The target is the quinol monooxygenase YgiN from Hyphomicrobiales.

Target sequence: MSYIVVARWVAKKEHQGDIERILQEFVPQCLTEPGCRSFVAHQSVERPQEFLLYEHYGEEKDFTDHQATSHFKELVLQRAVPLLESRERVPYRILA

Starting nanobody, numbered sequentially rather than by an antibody scheme: EVQLVESGGGLVQAGGSLRLSCVASGIFSENDYNAWYRQPPGNERDWVATIDKDNISYADSVKGRFTVSRDNAKNTLYLQMNSLEPEDTATYYCWDGKDLIWGQGTLVTVSS

Predicted complex (target, then binder):
């Protein structure tokens, strides 16, 4: 039932701070989505350009709805993506 | 893993048109979005357009002039660019909405 997404973002070195700010703005808006149960952005202590996003949705459709939101399009697609070296995401299911 | 190849760029006069193609080597997900970005010379990449499930969004600077479309049977994303302006000069990149790994792109040069 639950749909977990783990995303890894790597910011360009000169834009690490911009990505921090974007995520601080983005996470609260994700948490307003009816289908978003949890959304936590982490920054690597050792490699500050690297970010890990743990996202918990009620079901897969809720993740699809998340990607259709205005805050995803504005903050992720329009603002963050140009400042990233890479972005990967992998779905998981809860085992325990 | 999906590999994407952009093509269709070239030199065109202002007011002209070009059609860019992006061919996927893997499976486009019907539920994912696809996007076009561009990088003008000496500048950061800019978002151009997004298509998801028949919803389409454009950057204000291209709205009314550019049209994105997708042919799922051919795993191909298109960008029709009309009424081109010198400010549209850039390397254009596509993305299938999953992993972001920038390739070579396709260069569009619009001469005045």
């Amino acid at each position: 039932m639950s749909y977990i997404v783990v995303a890894r973002w790597v910011a360009k070195k000169e834009h690490q701070g911009d990505i921090e700010r974007i995520l601080q703005e983005f996470v609260p808006q994700c948490l307003t989505e009816p289908g978003c149960r949890s959304f936590v952005a982490h920054q690597s202590v050792e490699r500050p350009q690297e970010f890990l996003l743990y996202e918990h949705y009620g079901e897969e459709k809720d993740f699809t709805d998340h990607q259709a939101t205005s805050h995803f399009k504005e903050l992720v697609l329009q603002r963050a993506v140009p400042l990233l070296e890479s972005r990967e995401r992998v779905p998981y299911r809860i085992l325990a | 893993e999906v590999q994407l190849v952009e093509s269709g760029g070239g030199l065109v006069q202002a007011g002209g048109s070009l059609r860019l193609s992006c061919v996927a080597s893997g499976i486009f997900s019907e539920n994912d979005y696809n996007a076009w970005y561009r990088q003008p010379p000496g500048n950061e990449r800019d978002w151009v357009a997004t298509i998801d499930k028949d919803n389409i969004s454009y950057a204000d600077s291209v709205k009314g002039r550019f049209t994105v479309s997708r042919d799922n049977a051919k795993n191909t994303l298109y960008l029709q660019m009309n009424s081109l302006e010198p400010e549209d000069t850039a390397t254009y990149y596509c993305w299938d909405g999953k992993d972001l790994i920038w390739g070579q792109g396709t260069l569009v040069t619009v001469s005045s």

All structures and effects on binding described here come from computational prediction, not laboratory measurement.

## Mutant 1

Could you tell me whether N55K tends to improve or spoil binding? It is predicted to spoil it badly. The binder's N55, in CDR2, has no stable contact with the target, yet with lysine there the nanobody cannot be placed reliably. No lost contact explains this, and the starting sequence remains the working design.

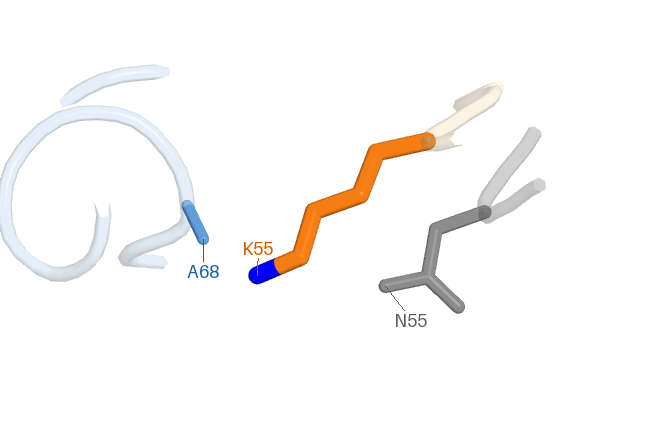
N55K near target A68, with the old side chain in gray, the new one in orange and the target in blue. Each close-up shows one of several predicted models, with close polar atoms joined by dashes; some don't hold up in repeat predictions, and the text doesn't count them.

## Mutant 2

Would D52F+G97D bind any differently from the working design? No, predicted binding is essentially the same, so neither swap is kept. In CDR2, position 52 gives up a salt bridge with target K73 to lie against target T64 and Q67. In CDR3, D97 gains a salt bridge with target R89 and hydrogen bonds to Q67 and R87. Gains and losses may cancel.

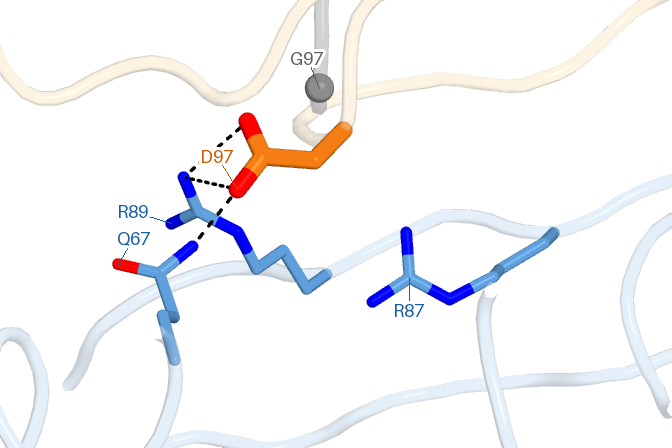
G97D with target Q67, R87 and R89.

## Mutant 3

Is Y33K expected to increase affinity? No, a large decrease is expected, and the swap is discarded. Y33, in CDR1, rests against target Q67, F72 and L77, whereas the lysine mutant has no dependable binding position. A charged amine probably suits this largely hydrophobic patch poorly.

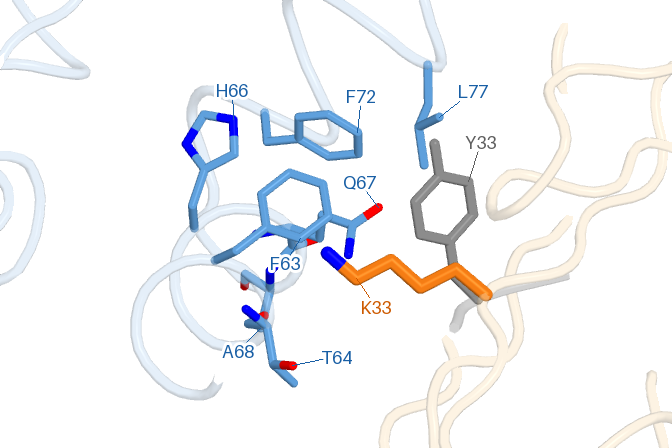
Y33K laid onto the earlier design's pose, with target residues including Q67, F72 and L77.

## Mutant 4

Assume D52F+L100S is introduced. Is binding predicted to drop? No, it is predicted to rise, and both swaps enter the working design. F52 again trades the salt bridge with target K73 for contact with T64 and Q67, while binder N55 now hydrogen-bonds to that lysine. In CDR3, S100 loses leucine's contact with target V81 but stays against R87. A small polar residue may suit that arginine, though neither swap can be credited alone.

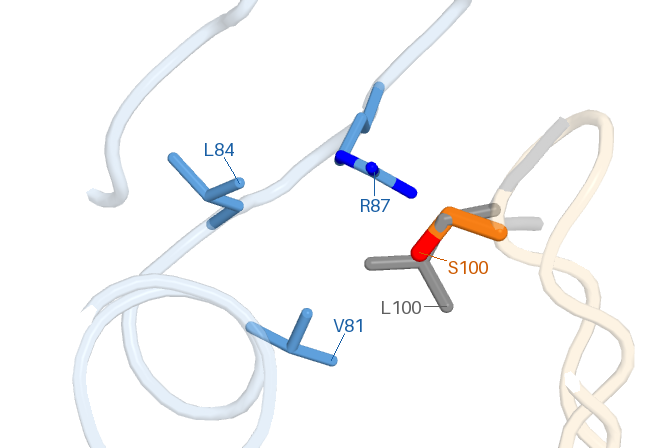
L100S with target V81, L84 and R87.

## Mutant 5

Would leaving K98E off the panel mean missing a better binder? Yes, it is predicted to bind better, and it is kept. K98, in CDR3, only grazes target R87 and R89, and E98 only grazes R89. Elsewhere, binder D32 gains a hydrogen bond to target Q67. Replacing a positive charge with a negative one near two arginines plausibly helps even without a salt bridge.

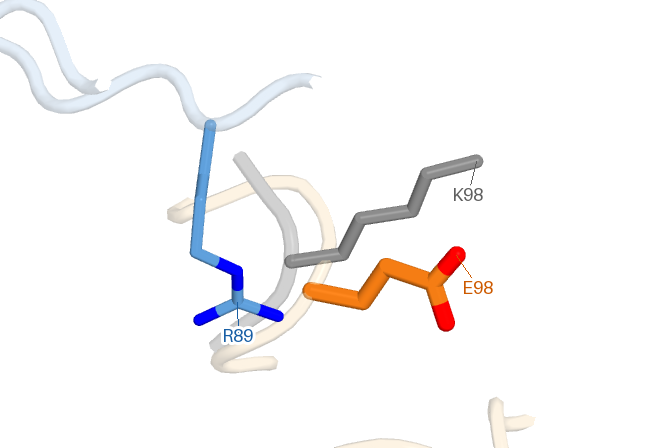
K98E with target R89.

## Mutant 6

How does N55K change affinity in this working design? It probably lowers it sharply, according to the prediction, and is not kept. Binder N55 now has a hydrogen bond to target K73, which K55 gives up while only brushing target A68. Replacing a lysine's partner with another positive charge is a likely cost.

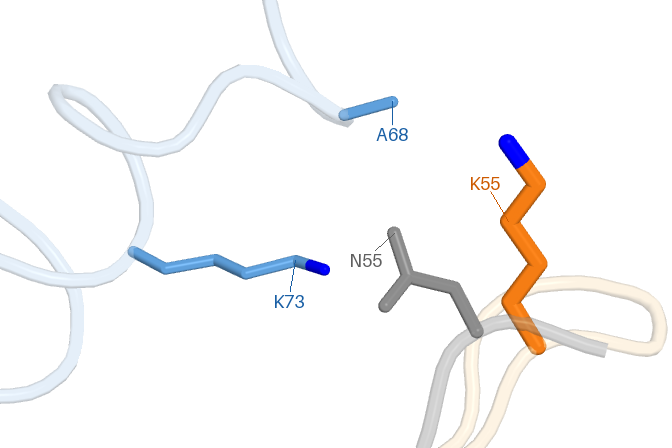
N55K with target A68 and K73.

## Mutant 7

Does Y33L+G97D tend to improve or spoil binding? It is predicted to spoil it severely, so the working design stands. Binder Y33 hydrogen-bonds to the backbone of target Q67 and touches Q67, F72, K73 and L77, while binder G97 makes a backbone hydrogen bond to target R87. The mutant yields no trustworthy complex, so its contacts cannot show which swap is responsible.

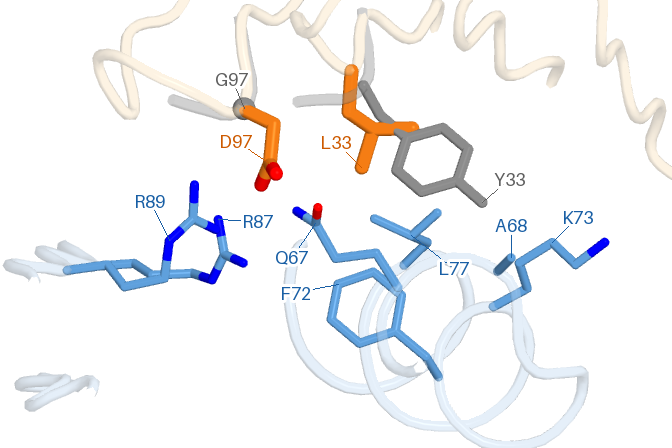
Y33L+G97D laid onto the earlier design's pose, with target residues including F72, L77, R87 and R89.

## Mutant 8

Would G97D alone make the nanobody bind any differently? No, modelled binding is about level, and the swap is set aside. D97 forms salt bridges with target R87 and R89 and reaches F72 and L77. However, binder D32 loses its own salt bridge with target R89 and its hydrogen bond to Q67, so one aspartate may simply be taking over from another.

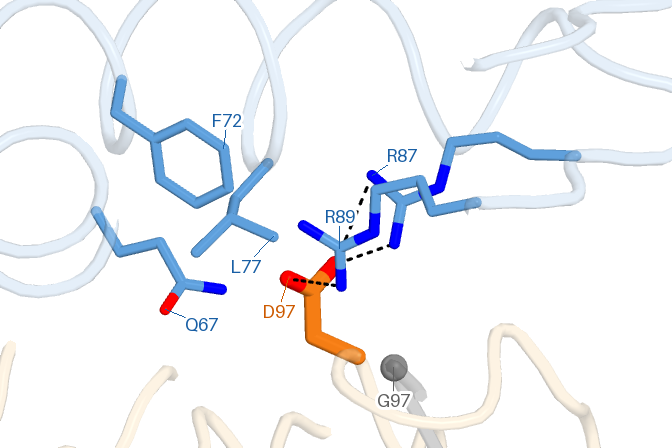
G97D with target Q67, F72, L77, R87 and R89.

## Mutant 9

Is N55K+S57D+G97D expected to increase affinity? Yes, an increase is expected, and all three swaps are carried forward. Binder position 55 lets go of target K73, but D57, also in CDR2, forms a salt bridge with it where serine made only glancing contact. D97 again pairs with target R87 and R89.

Since N55K alone is predicted to be harmful and G97D alone neutral, S57D appears to make the combination work, perhaps by giving target K73 a new partner. It is not tested by itself.

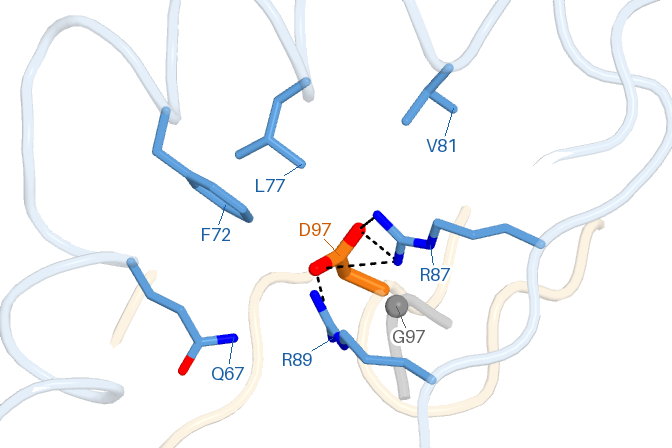
G97D with target residues including L77, R87 and R89.

## Mutant 10

Suppose E98D is introduced. Is binding predicted to drop? Yes, a drop is predicted, so E98 stays. The shorter aspartate keeps the charge but loses the faint contact with target R89. Next door, binder D97 loses its contact with target L77 and a backbone hydrogen bond to R87, suggesting that the swap disturbs how the loop sits.

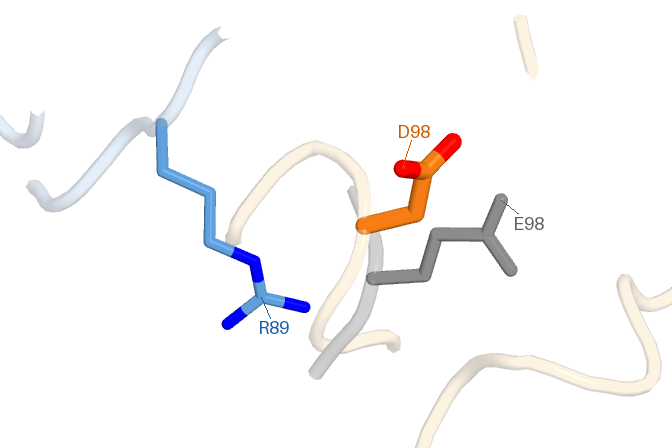
E98D with target R89.

## Mutant 11

Would dropping E30D from the panel mean missing a better binder? No, it is predicted to bind about the same, and it is left out. Neither acid at this CDR1 position holds a lasting contact with the target, which probably explains why length matters little.

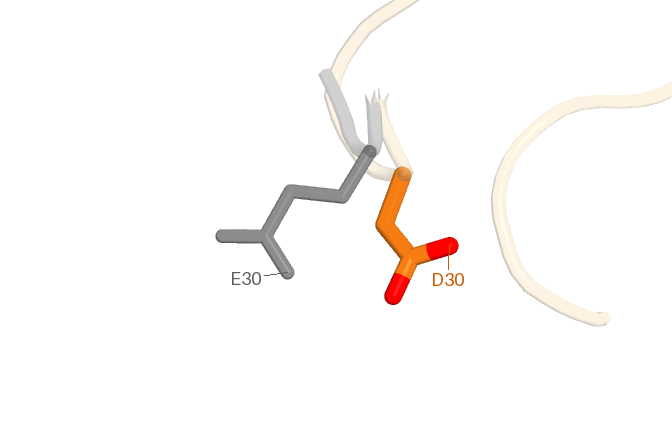
E30D, with no target residue close enough to be drawn.

## Mutant 12

How does Y33N+S100D change affinity? It probably leaves it unchanged, going by the prediction, and neither swap is adopted. N33 keeps tyrosine's hydrogen bond to the backbone of target Q67 and its contact with L77, but loses F72 and K73. D100 still holds the backbone of target R87, without forming a salt bridge. In this setting, an aromatic ring at binder position 33 seems dispensable.

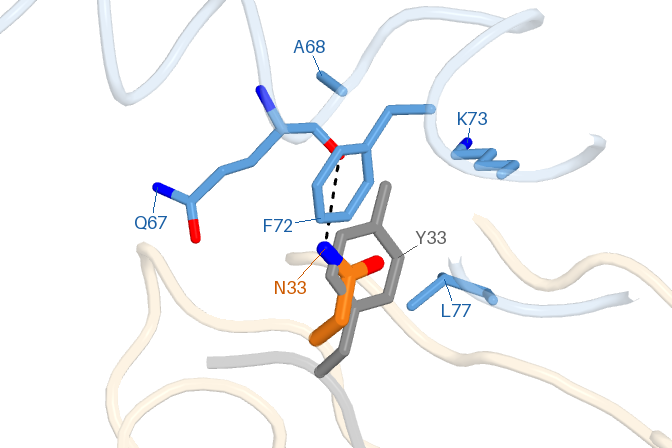
Y33N with target Q67, A68, F72, K73 and L77.

## Mutant 13

Could you tell me whether Y33L alone tends to improve or spoil binding? It is predicted to improve it, and it joins the working design. L33 gives up the hydrogen bond to target Q67 but stays against F72 and L77, while binder Y37, W47 and F52 gain contacts with target L77, K73 and T64, respectively. A smaller hydrophobic side chain may let its neighbors settle closer.

This design differs from mutant 7 only by N55K+S57D, so the surrounding sequence evidently matters a great deal.

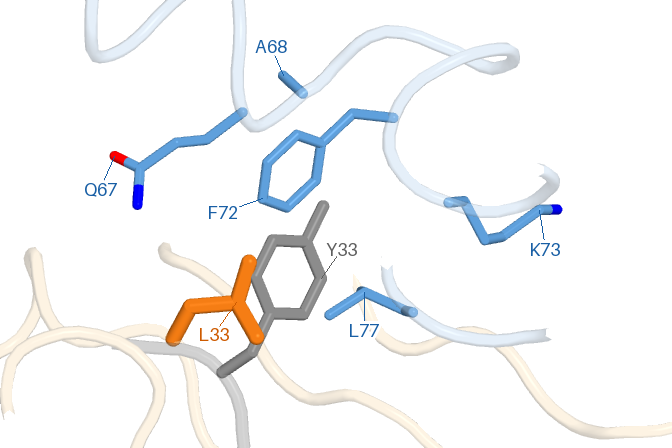
Y33L with target Q67, A68, F72, K73 and L77.

## Mutant 14

Would S100G bind any differently from the working design? Yes, it is predicted to bind more weakly, so S100 stays. Serine lies against target R87 and hydrogen-bonds to both its backbone and its side chain. Glycine manages only a bond between the two backbones, and may also loosen CDR3.

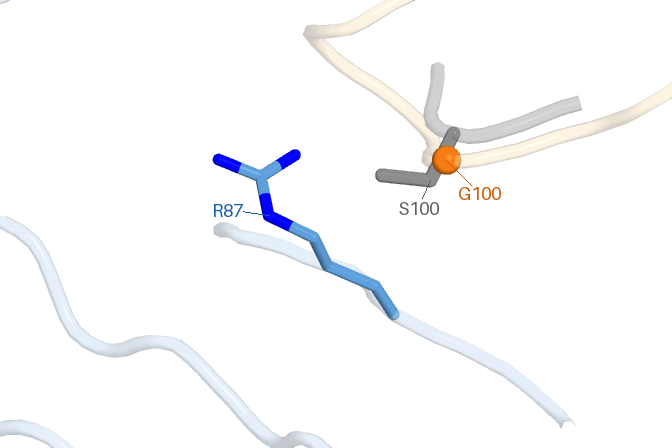
S100G with target R87.

## Mutant 15

Is D97H expected to increase affinity? No, a decrease is expected, and D97 is retained. Histidine touches target F72 and L77 and hydrogen-bonds to R87, but loses aspartate's salt bridges with R87 and R89. Binder E98 picks up a salt bridge with target R89, apparently not enough to compensate.

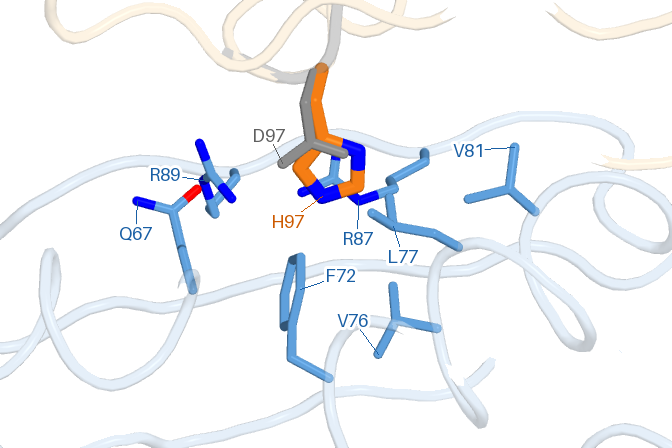
D97H with target residues including F72, L77, R87 and R89.

## Mutant 16

Assume L33Y+D57Y+E98W is introduced. Is binding predicted to drop? Yes, a steep drop is predicted, and none of the swaps is kept. Y33 regains its hydrogen bond to target Q67, while Y57 only skims target K73. W98 reaches well beyond glutamate, lying against target F63, R89, V90 and P91. Losing two acids near positive target residues, along with the favorable leucine, may outweigh this added contact, though the effects cannot be separated.

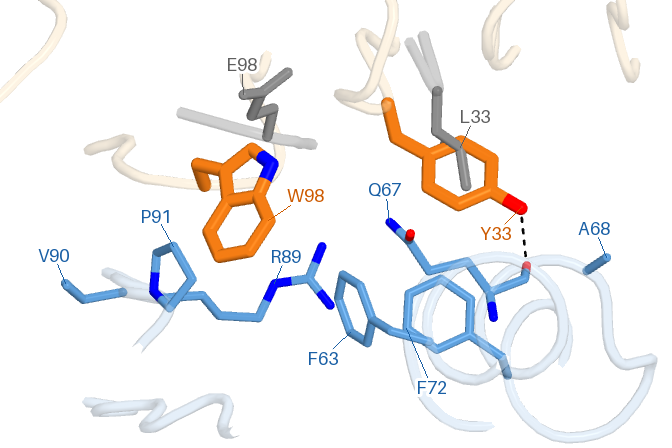
L33Y+E98W with target residues including F63, Q67, F72, R89 and P91.

## Mutant 17

Would leaving D57F+D97E+S100A off the panel mean missing a better binder? No, predicted binding declines greatly, and the working design is unchanged. F57 still touches target K73 but offers no opposite charge. E97 preserves the salt bridges with target R87 and R89, while A100 touches R87 without serine's hydrogen bonds. Binder L33 also loses target F72. The missing charge and hydroxyl are plausible causes, but no swap is isolated.

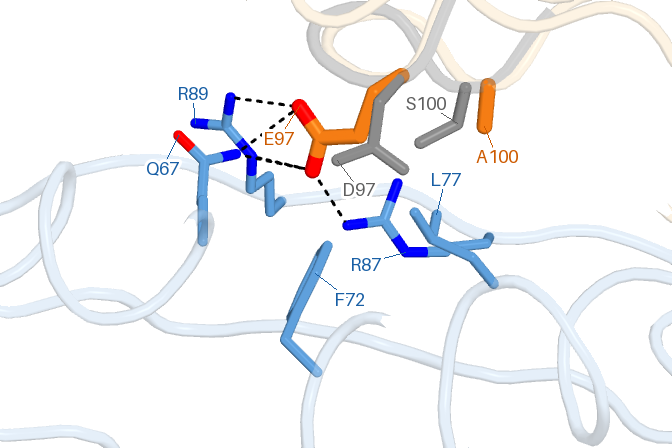
D97E+S100A with target Q67, F72, L77, R87 and R89.

## Mutant 18

How does D32N change affinity? Predicted affinity stays about the same, and the swap is not taken up. D32, in CDR1, pairs with target R89 in the starting design but has no persistent contact in the working design, and neither does N32. With binder D97 serving that arginine, this charge appears unnecessary.

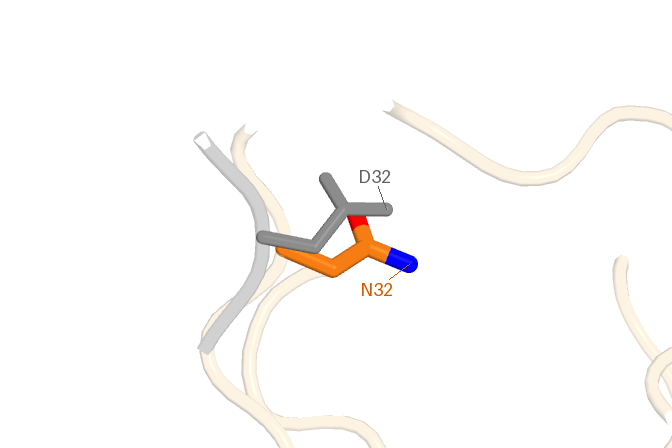
D32N, with no target residue close enough to be drawn.

## The resulting design

The best design overall is mutant 13, which carries Y33L+D52F+N55K+S57D+G97D+K98E+L100S. It is predicted to bind far better than the starting nanobody, with a confidently modelled interface.

Final sequence: EVQLVESGGGLVQAGGSLRLSCVASGIFSENDLNAWYRQPPGNERDWVATIFKDKIDYADSVKGRFTVSRDNAKNTLYLQMNSLEPEDTATYYCWDDEDSIWGQGTLVTVSS

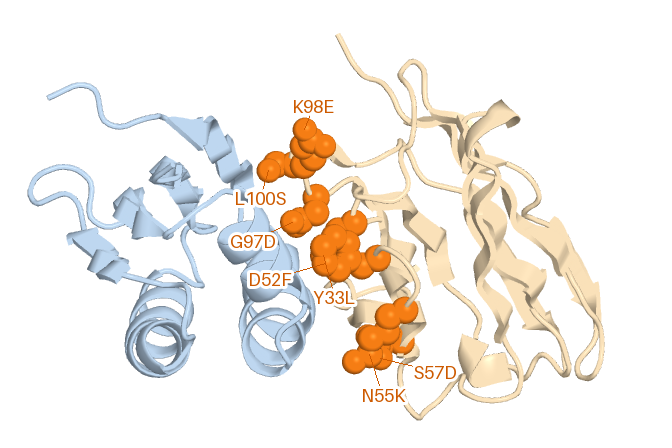
The whole final complex, with the target in pale blue, the binder in pale orange and the side chains that differ from the start as orange spheres.

## What does this target want from a binder?

The predictions favor hydrophobic contact flanked by acidic and small polar residues. Leucine at binder position 33 covers target F72 and L77, and F52 lies along target T64, Q67 and A68. Binder Y37, W47, T50, W95 and W102 meet the helical surface from target K73 to P82, and binder E44 pairs with target K12, though none of these six is varied.

Near target R87 and R89, the favored binder residues are aspartate at 97 for salt bridges, glutamate at 98 for nearby negative charge, and serine at 100 for hydrogen bonds. Aspartate at 57 puts an opposite charge beside target K73, although their salt bridge does not persist in the final model. Both aspartates arrive together with K55, so the three are best treated as a set.

The predictions argue against lysine at 33, lysine at 55 without the accompanying acids, histidine at 97, aspartate at 98 and glycine at 100. Combinations that replace the acids at 57 or 98 with aromatic rings also fare badly, even when they add contact with the target.